Biochemist: The target is a bacterial DNA-binding transcriptional regulator of the ArsR family.

Target sequence: MGSAMGSDVLDLTFAALADPTRRAMLARLASGEATVNELAEPFALSQPAISKHLKVLERAGLISRSRAAQTRPCRLEAARLQEVAQWVAPYRALWEDSFDRLDALLQSTQPATTTSTPTPKGKRHVRKP

Starting minibinder: SNLSEEELREAALKAFDKWFGEKYKKIEEVLENGPSPEKIEKALEAIKEILSFFDDIFKIIEQ

Predicted complex (target, then binder):
């Protein structure tokens, strides 16, 4: 069992965020709480499918559900999401750099040129005055 | 309460790195070992998924 914030819980959190549909649900909840029915309509998903996504988000601590109202609306747990964002922010810069490098490579070369020598980035040094 | 802040951060980075690392390897394959049409397609798909992840997360929480 261990702690409530063990690696299993963190794995659940990232697994929950890896799905773009669940991220879109969180984006909708950032604008305000919503019932299951309100969430189901924009996503064109059945109520069982929406409920399954919501259970994943709730287990990950990314949403909570009210028990005070019959509709039990869902709310975004922004603090958990902010913690995740802080933990992954260093990777954002790495990805932007990697994307820029790949994009530059694809724009400047054909596949044959890229595979002909293992002198990728700086060996076209004419561009580095 | 159960883990220190440092332990939680390390565990979160490990969980993210598991998901992230598989996608990043597809990009590294092209950058280090040269492209092929199949490897480029996989790398572009990985980039799209990762950029969508960051765009979505930071839009939800950023001002």
């Amino acid at each position: 069992m261990g702690s409530a914030m063990g690696s299993d819980v963190l794995d659940l959190t990232f697994a929950a965020l890896a799905d773009p549909t669940r991220r879109a649900m969180l984006a909708r909840l950032a604008s305000g709480e919503a019932t299951v029915n309100e969430l189901a309509e924009p996503f064109a998903l059945s109520q069982p499918a929406i409920s399954k996504h919501l259970k994943v988000l709730e287990r990950a601590g990314l949403i909570s559900r009210s028990r005070a109202a019959q509709t039990r609306p869902c709310r975004l747990e922004a603090a958990r999401l902010q913690e995740v964002a802080q933990w992954v922010a260093p990777y954002r810069a790495l990805w932007e750099d990697s994307f820029d490098r790949l994009d530059a490579l694809l724009q400047s070369t054909q596949p044959a040129t890229t595979t002909s020598t293992p002198t990728p980035k700086g060996k076209r040094h004419v561009r580095k005055p | 309460s159960n883990l220190s802040e440092e332990e939680l951060r390390e565990a979160a980075l490990k969980a993210f790195d598991k998901w992230f690392g598989e996608k990043y390897k597809k990009i590294e394959e092209v950058l280090e070992n040269g492209p092929s049409p199949e490897k480029i397609e996989k790398a572009l798909e990985a980039i799209k998924e990762i950029l969508s992840f960051f765009d979505d997360i930071f839009k939800i929480i950023e001002q």

All structures and binding effects here are predictions rather than measurements, and they may be mistaken.

What happens in the first trial, I47L+I50V+I60Y?

Structural biologist: It is predicted to destabilize the complex. In the binder's second helix, Ile47 meets target Phe99 and Leu102, Ile50 meets Trp95, and Ile60 meets Leu26, Ala27 and Leu81. The variant has no reliable placement, and no single substitution can be blamed. The starting design remains the template, meaning the best so far.

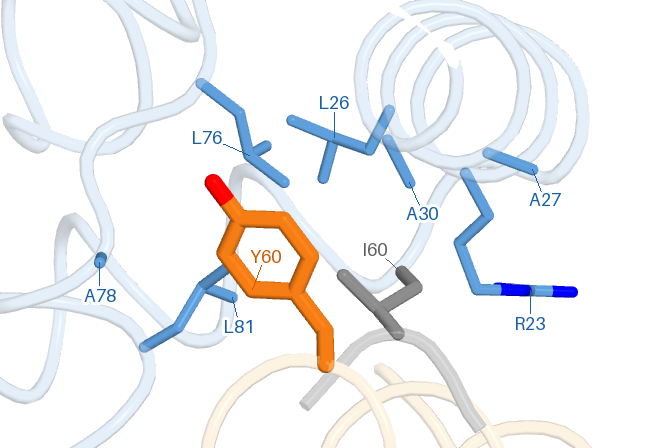
I60Y near target Leu26, Ala27 and Leu81, with the old side chain gray, the new one orange and target residues blue. The close-ups each come from a single predicted structure, whose polar contacts are dashed; only those that persist from model to model count as bonds in the text.

Biochemist: What about F53D?

Structural biologist: The prediction is a less stable complex. Binder Phe53 rests against target Leu17 and Arg23. Aspartate probably cannot replace that broad nonpolar surface, though its own position is uncertain.

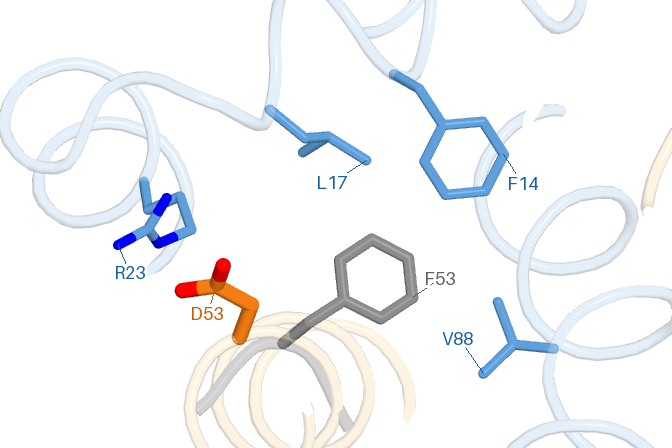
F53D beside target Leu17 and Arg23.

Biochemist: And I27Q+E62R?

Structural biologist: This pair is also predicted to destabilize the complex. Ile27, in the binder's first helix, touches target Trp95, while binder Glu62 has no steady partner. Lost hydrophobic packing is plausible, but there is no dependable pose to check.

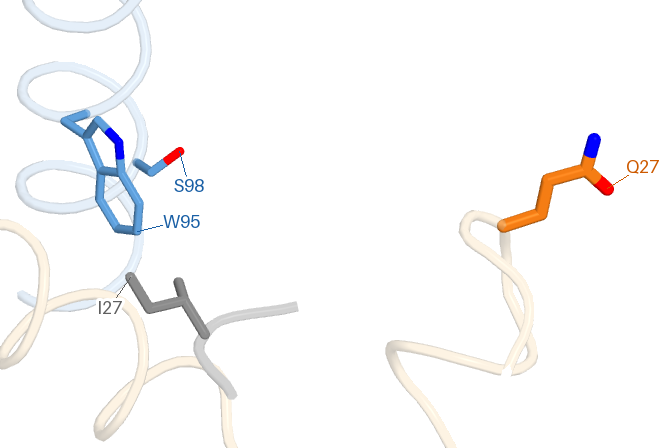
I27Q laid onto the earlier design's pose, near target Trp95 and Ser98.

Biochemist: How does N2T+I50W fare?

Structural biologist: Predicted stability falls. The binder's loop residue Asn2 only grazes the target, whereas Ile50 lies against target Trp95. Tryptophan may be too bulky there, although the variant's arrangement is unresolved.

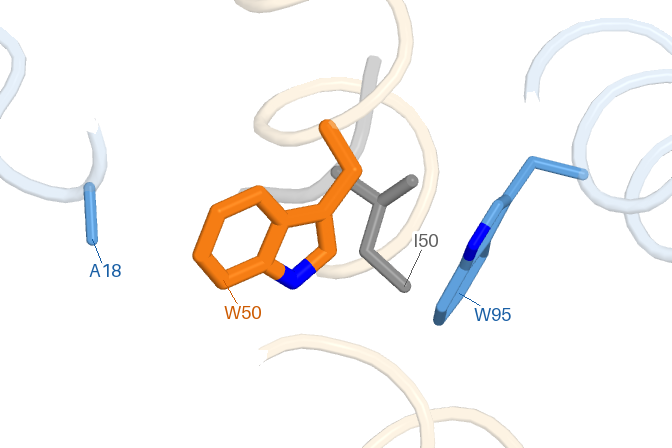
I50W with target Ala18 and Trp95.

Biochemist: What does F20L+L51F+F54A do?

Structural biologist: It is expected to destabilize the complex. Binder Phe20 contacts target Tyr91, Leu51 contacts Phe99, and Phe54 nestles among Val88, Tyr91, Arg92 and Trp95. Removing the existing rings may hollow out the interface, but no clear binding mode emerges.

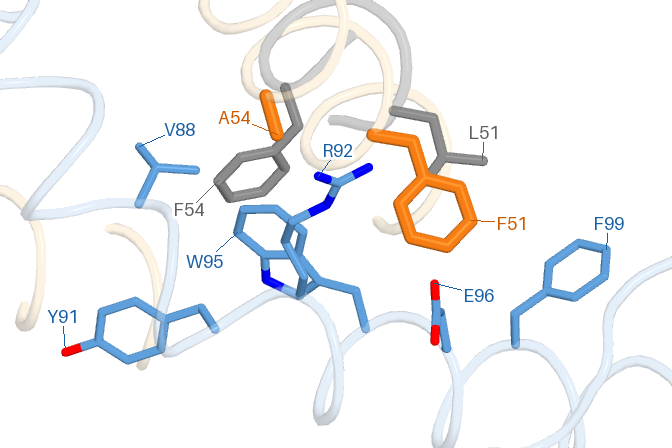
F54A and L51F near target Tyr91, Arg92, Trp95 and Phe99.

Biochemist: And I47N?

Structural biologist: It is predicted to stabilize the complex greatly, and becomes the template. Isoleucine packs against target Phe99 and Leu102; asparagine keeps Phe99 and hydrogen-bonds to Trp95. Its amide can accept a bond from the indole NH, which may fix the helix against this otherwise greasy patch.

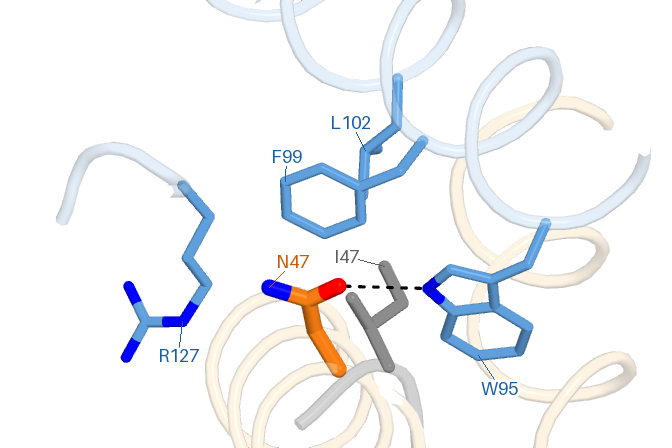
I47N among target Trp95, Phe99 and Leu102.

Biochemist: What comes of F54E?

Structural biologist: A large destabilization is predicted. Glutamate forms a salt bridge with target Arg92 and a hydrogen bond with Trp95, but gives up the ring's packing on Val88 and Tyr91. Those polar bonds apparently cannot repay the lost hydrophobic contact.

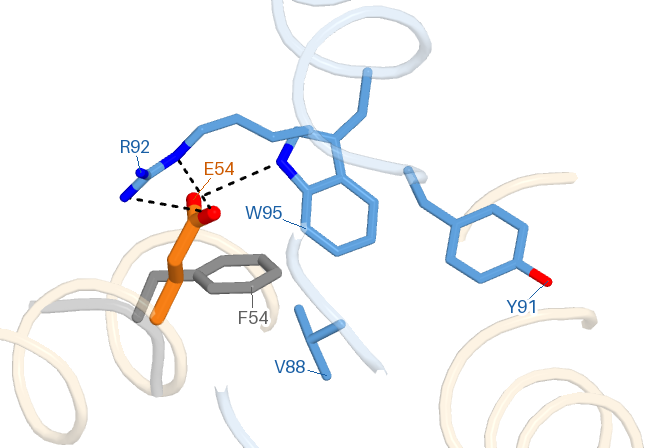
F54E with target Val88, Tyr91, Arg92 and Trp95.

Biochemist: How about D17F+A43L+L44Q?

Structural biologist: Predicted stability is about the same, so the template stays. Binder Leu43 packs on target Phe99 and Leu102, which alanine only brushes. However, Gln44 loses leucine's contact with Phe99, and Phe17 touches target Tyr91 without aspartate's hydrogen bond. Gains and losses may cancel.

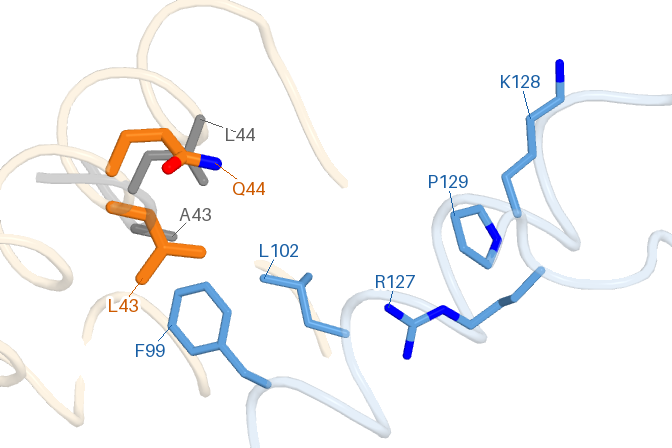
A43L and L44Q near target Phe99 and Leu102.

Biochemist: And the trial with W19Y+D55E?

Structural biologist: That is predicted to destabilize the complex strongly. Binder Tyr19 keeps tryptophan's contact with target Phe14 and adds a hydrogen bond to Asp11, while Glu55 loses aspartate's salt bridge to target Arg92. Both substitutions look conservative, yet either could be responsible.

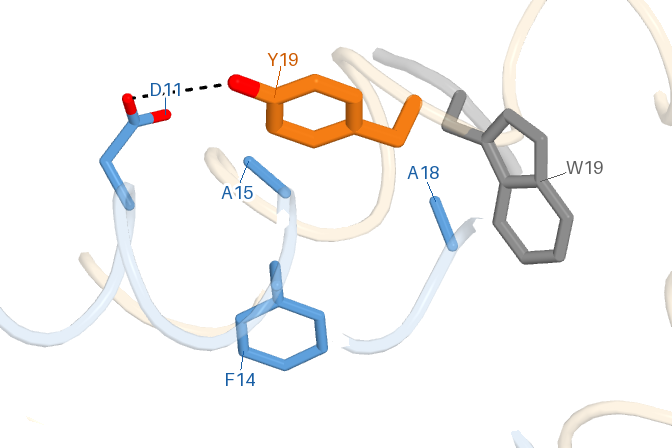
W19Y beside target Asp11, Phe14 and Ala15.

Biochemist: What about I50M+I61V?

Structural biologist: Together they are predicted to stabilize the complex, and both enter the template. Binder Met50 stays against target Trp95, and Val61 keeps Leu81 and Gln82 while adding Ala85. Flexible methionine and smaller valine may let the second helix settle more closely, though their contributions cannot be separated.

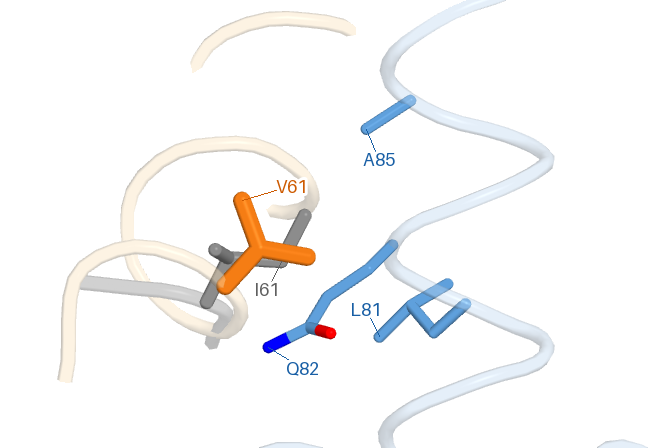
I61V against target Leu81, Gln82 and Ala85.

Biochemist: What is the effect of L8Y?

Structural biologist: It is essentially neutral in the prediction, and is not kept. Tyrosine extends leucine's contact with target Val9 to Leu10 and Arg80, so touching more of the target need not help.

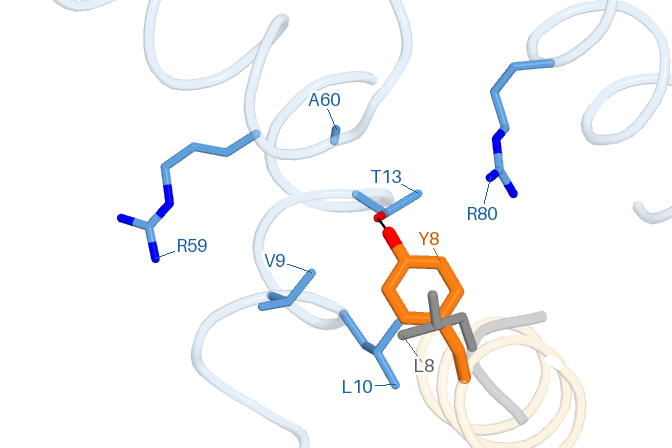
L8Y near target Val9, Leu10 and Arg80.

Biochemist: And A11F+D17E?

Structural biologist: The modelled complex is much less stable. Binder Phe11 reaches target Ser7 as well as alanine's partner Leu10, while Glu17 loses aspartate's hold on Tyr91. Binder Phe20 also leaves Tyr91 and Trp95, suggesting that the pair unseats the first helix.

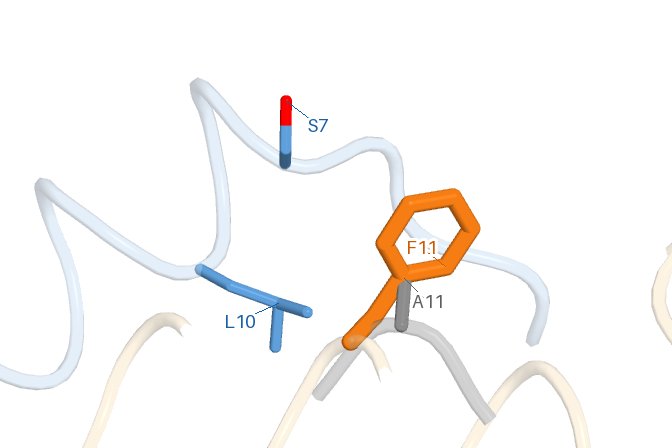
A11F near target Ser7 and Leu10, with the old binder laid onto the new pose.

Biochemist: How does E5K+F54S turn out?

Structural biologist: It is predicted to destabilize the complex markedly. Lys5 removes a like-charge approach to target Glu83, but Ser54 retains only Arg92 among phenylalanine's partners, and the binder shifts. Losing the ring probably outweighs any electrostatic relief.

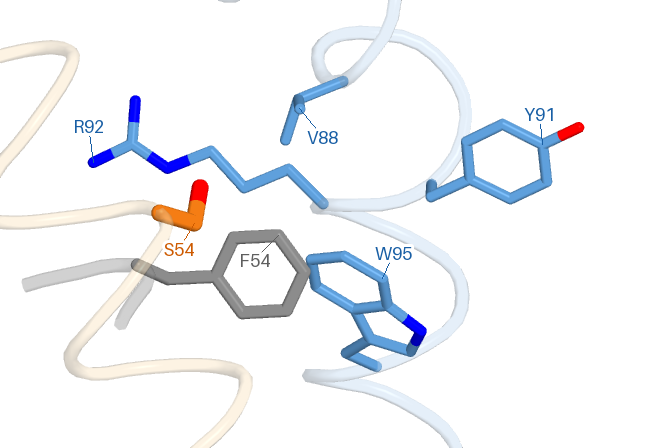
F54S among target Val88, Tyr91, Arg92 and Trp95.

Biochemist: What about R9K?

Structural biologist: Destabilization is predicted. Either side chain lies against target Trp87, although arginine's flat guanidinium may stack better. Farther away, binder Tyr24 loses its hydrogen bond to target Ser98. The local contacts do not settle the cause.

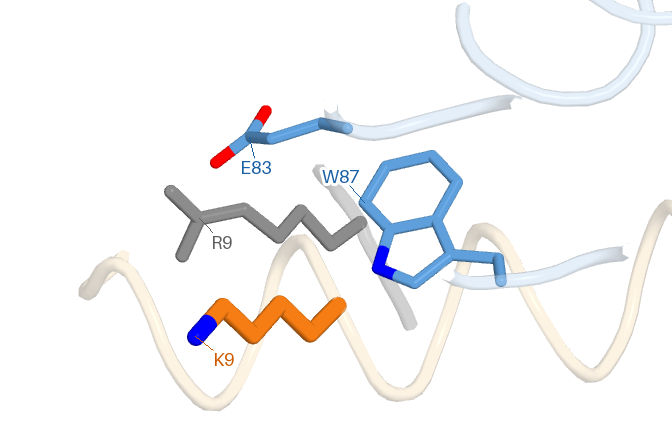
R9K beside target Glu83 and Trp87.

Biochemist: And N2L+M50A+F54H?

Structural biologist: Computed stability drops sharply. Binder Asn2 has no steady contact, but Met50 and Phe54 both cover target Trp95. Shrinking one and making the other polar likely erodes that core, though the variant cannot be placed reliably.

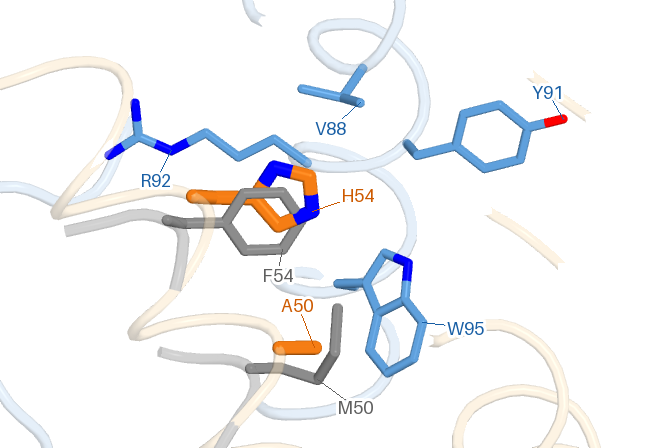
F54H and M50A near target Tyr91 and Trp95.

Biochemist: What happens with F20R+A46R?

Structural biologist: They are predicted to destabilize the complex severely. Binder Phe20 packs against target Tyr91, Leu94 and Trp95, and Ala46 against Trp95. Arg20 merely skims target Ala18, and Arg46 finds no lasting partner. This patch seems poorly suited to long, charged side chains.

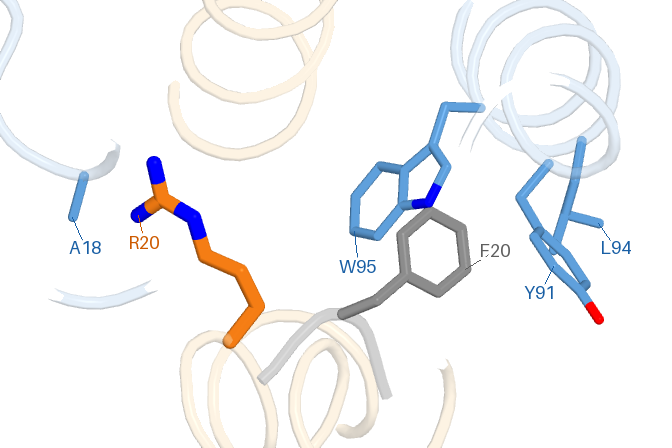
F20R with target Ala18, Tyr91, Leu94 and Trp95.

Biochemist: How about D17E+Y24M+F58E?

Structural biologist: This set is predicted to stabilize the complex and joins the template. Binder Glu58 trades phenylalanine's packing on target Ala85, Val88 and Ala89 for a salt bridge to Arg92. Met24 stays against target Trp95 and Ser98, without tyrosine's hydrogen bond or Leu94 contact. Glu17 preserves the bond to target Tyr91, unlike in A11F+D17E. The new charge pair may help, but it is not tested alone.

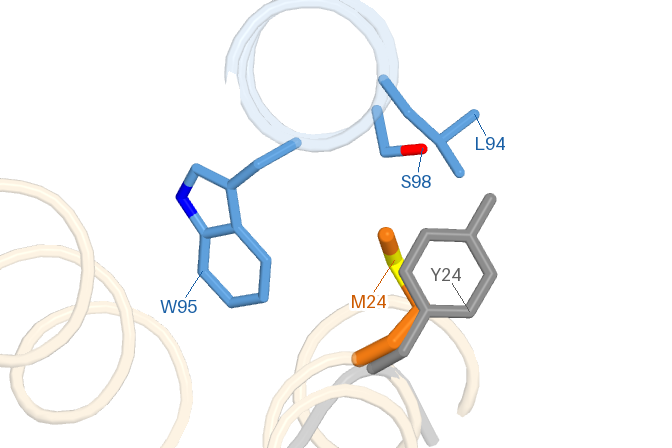
Y24M beside target Leu94, Trp95 and Ser98.

Biochemist: And A11L+N47I+F53S?

Structural biologist: A far less stable complex is predicted, with no trustworthy pose. The substitutions enlarge binder Ala11 beside target Leu10, remove the amide that bonds to Trp95, and strip the ring from Leu17 and Arg23. The earlier single substitutions make positions 47 and 53 plausible causes.

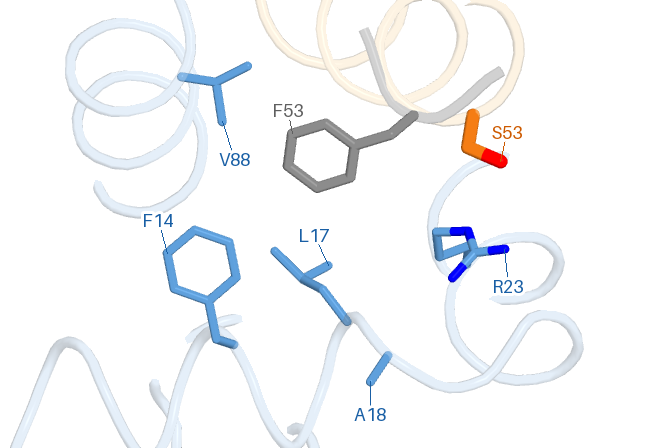
F53S near target Leu17 and Arg23.

Biochemist: What does I27R+L51V give?

Structural biologist: It is predicted to destabilize the complex substantially. Binder Arg27 keeps isoleucine's target partners, Trp95, Ser98, Phe99 and Leu102, and adds hydrogen bonds to Ser98 and the Trp95 backbone. Position 51 remains peripheral. Burying a charge may cost more than those bonds return, and binder Leu44 and Ala46 also lose their packing.

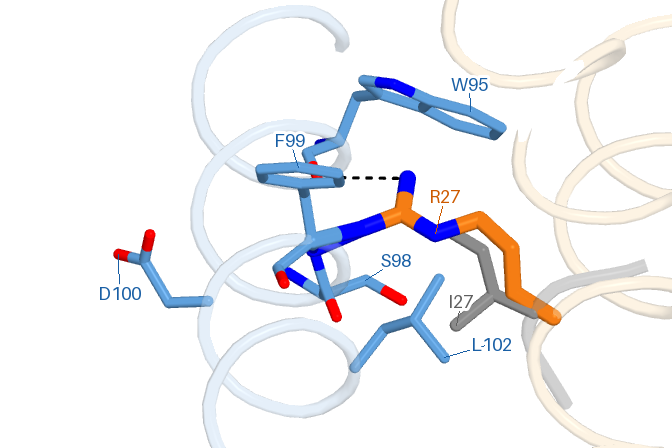
I27R among target Trp95, Ser98, Phe99 and Leu102.

Biochemist: Which design ranks highest overall?

Structural biologist: The one carrying D17E+Y24M+I47N+I50M+F58E+I61V, predicted to form a far more stable complex than the start.

Its sequence: SNLSEEELREAALKAFEKWFGEKMKKIEEVLENGPSPEKIEKALEANKEMLSFFDDIEKIVEQ

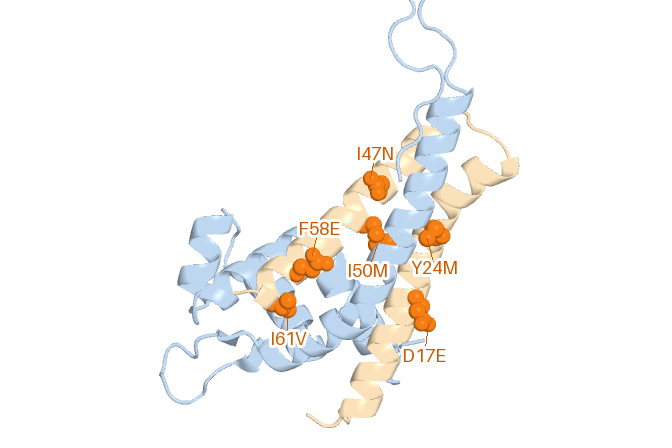
The final complex, with the target pale blue, the binder pale orange and side chains that differ from the start as orange spheres.

Biochemist: What does this target want from a binder?

Structural biologist: The predictions favor hydrophobic cover along the target's helical surface from Val88 to Leu102, especially around Trp95. That means aromatic rings at binder positions 20 and 54, and nonpolar chains such as Ile27 and Met50. Binder Phe53 covers target Leu17 and Arg23, while Ile60 and Val61 extend the packing to target Leu81.

Polar residues are favored where they have a specific partner. The clearest case is binder Asn47 with target Trp95. The best design also pairs binder Glu17 with Tyr91, Arg9 with Glu83 and Trp87, and Asp55 and Glu58 with Arg92.

The predictions argue against small or polar replacements at 53 and 54 and, on evidence from combined substitutions, against arginine at 20, 27 or 46. Extra hydrogen bonds do not appear to compensate for disturbing the hydrophobic core.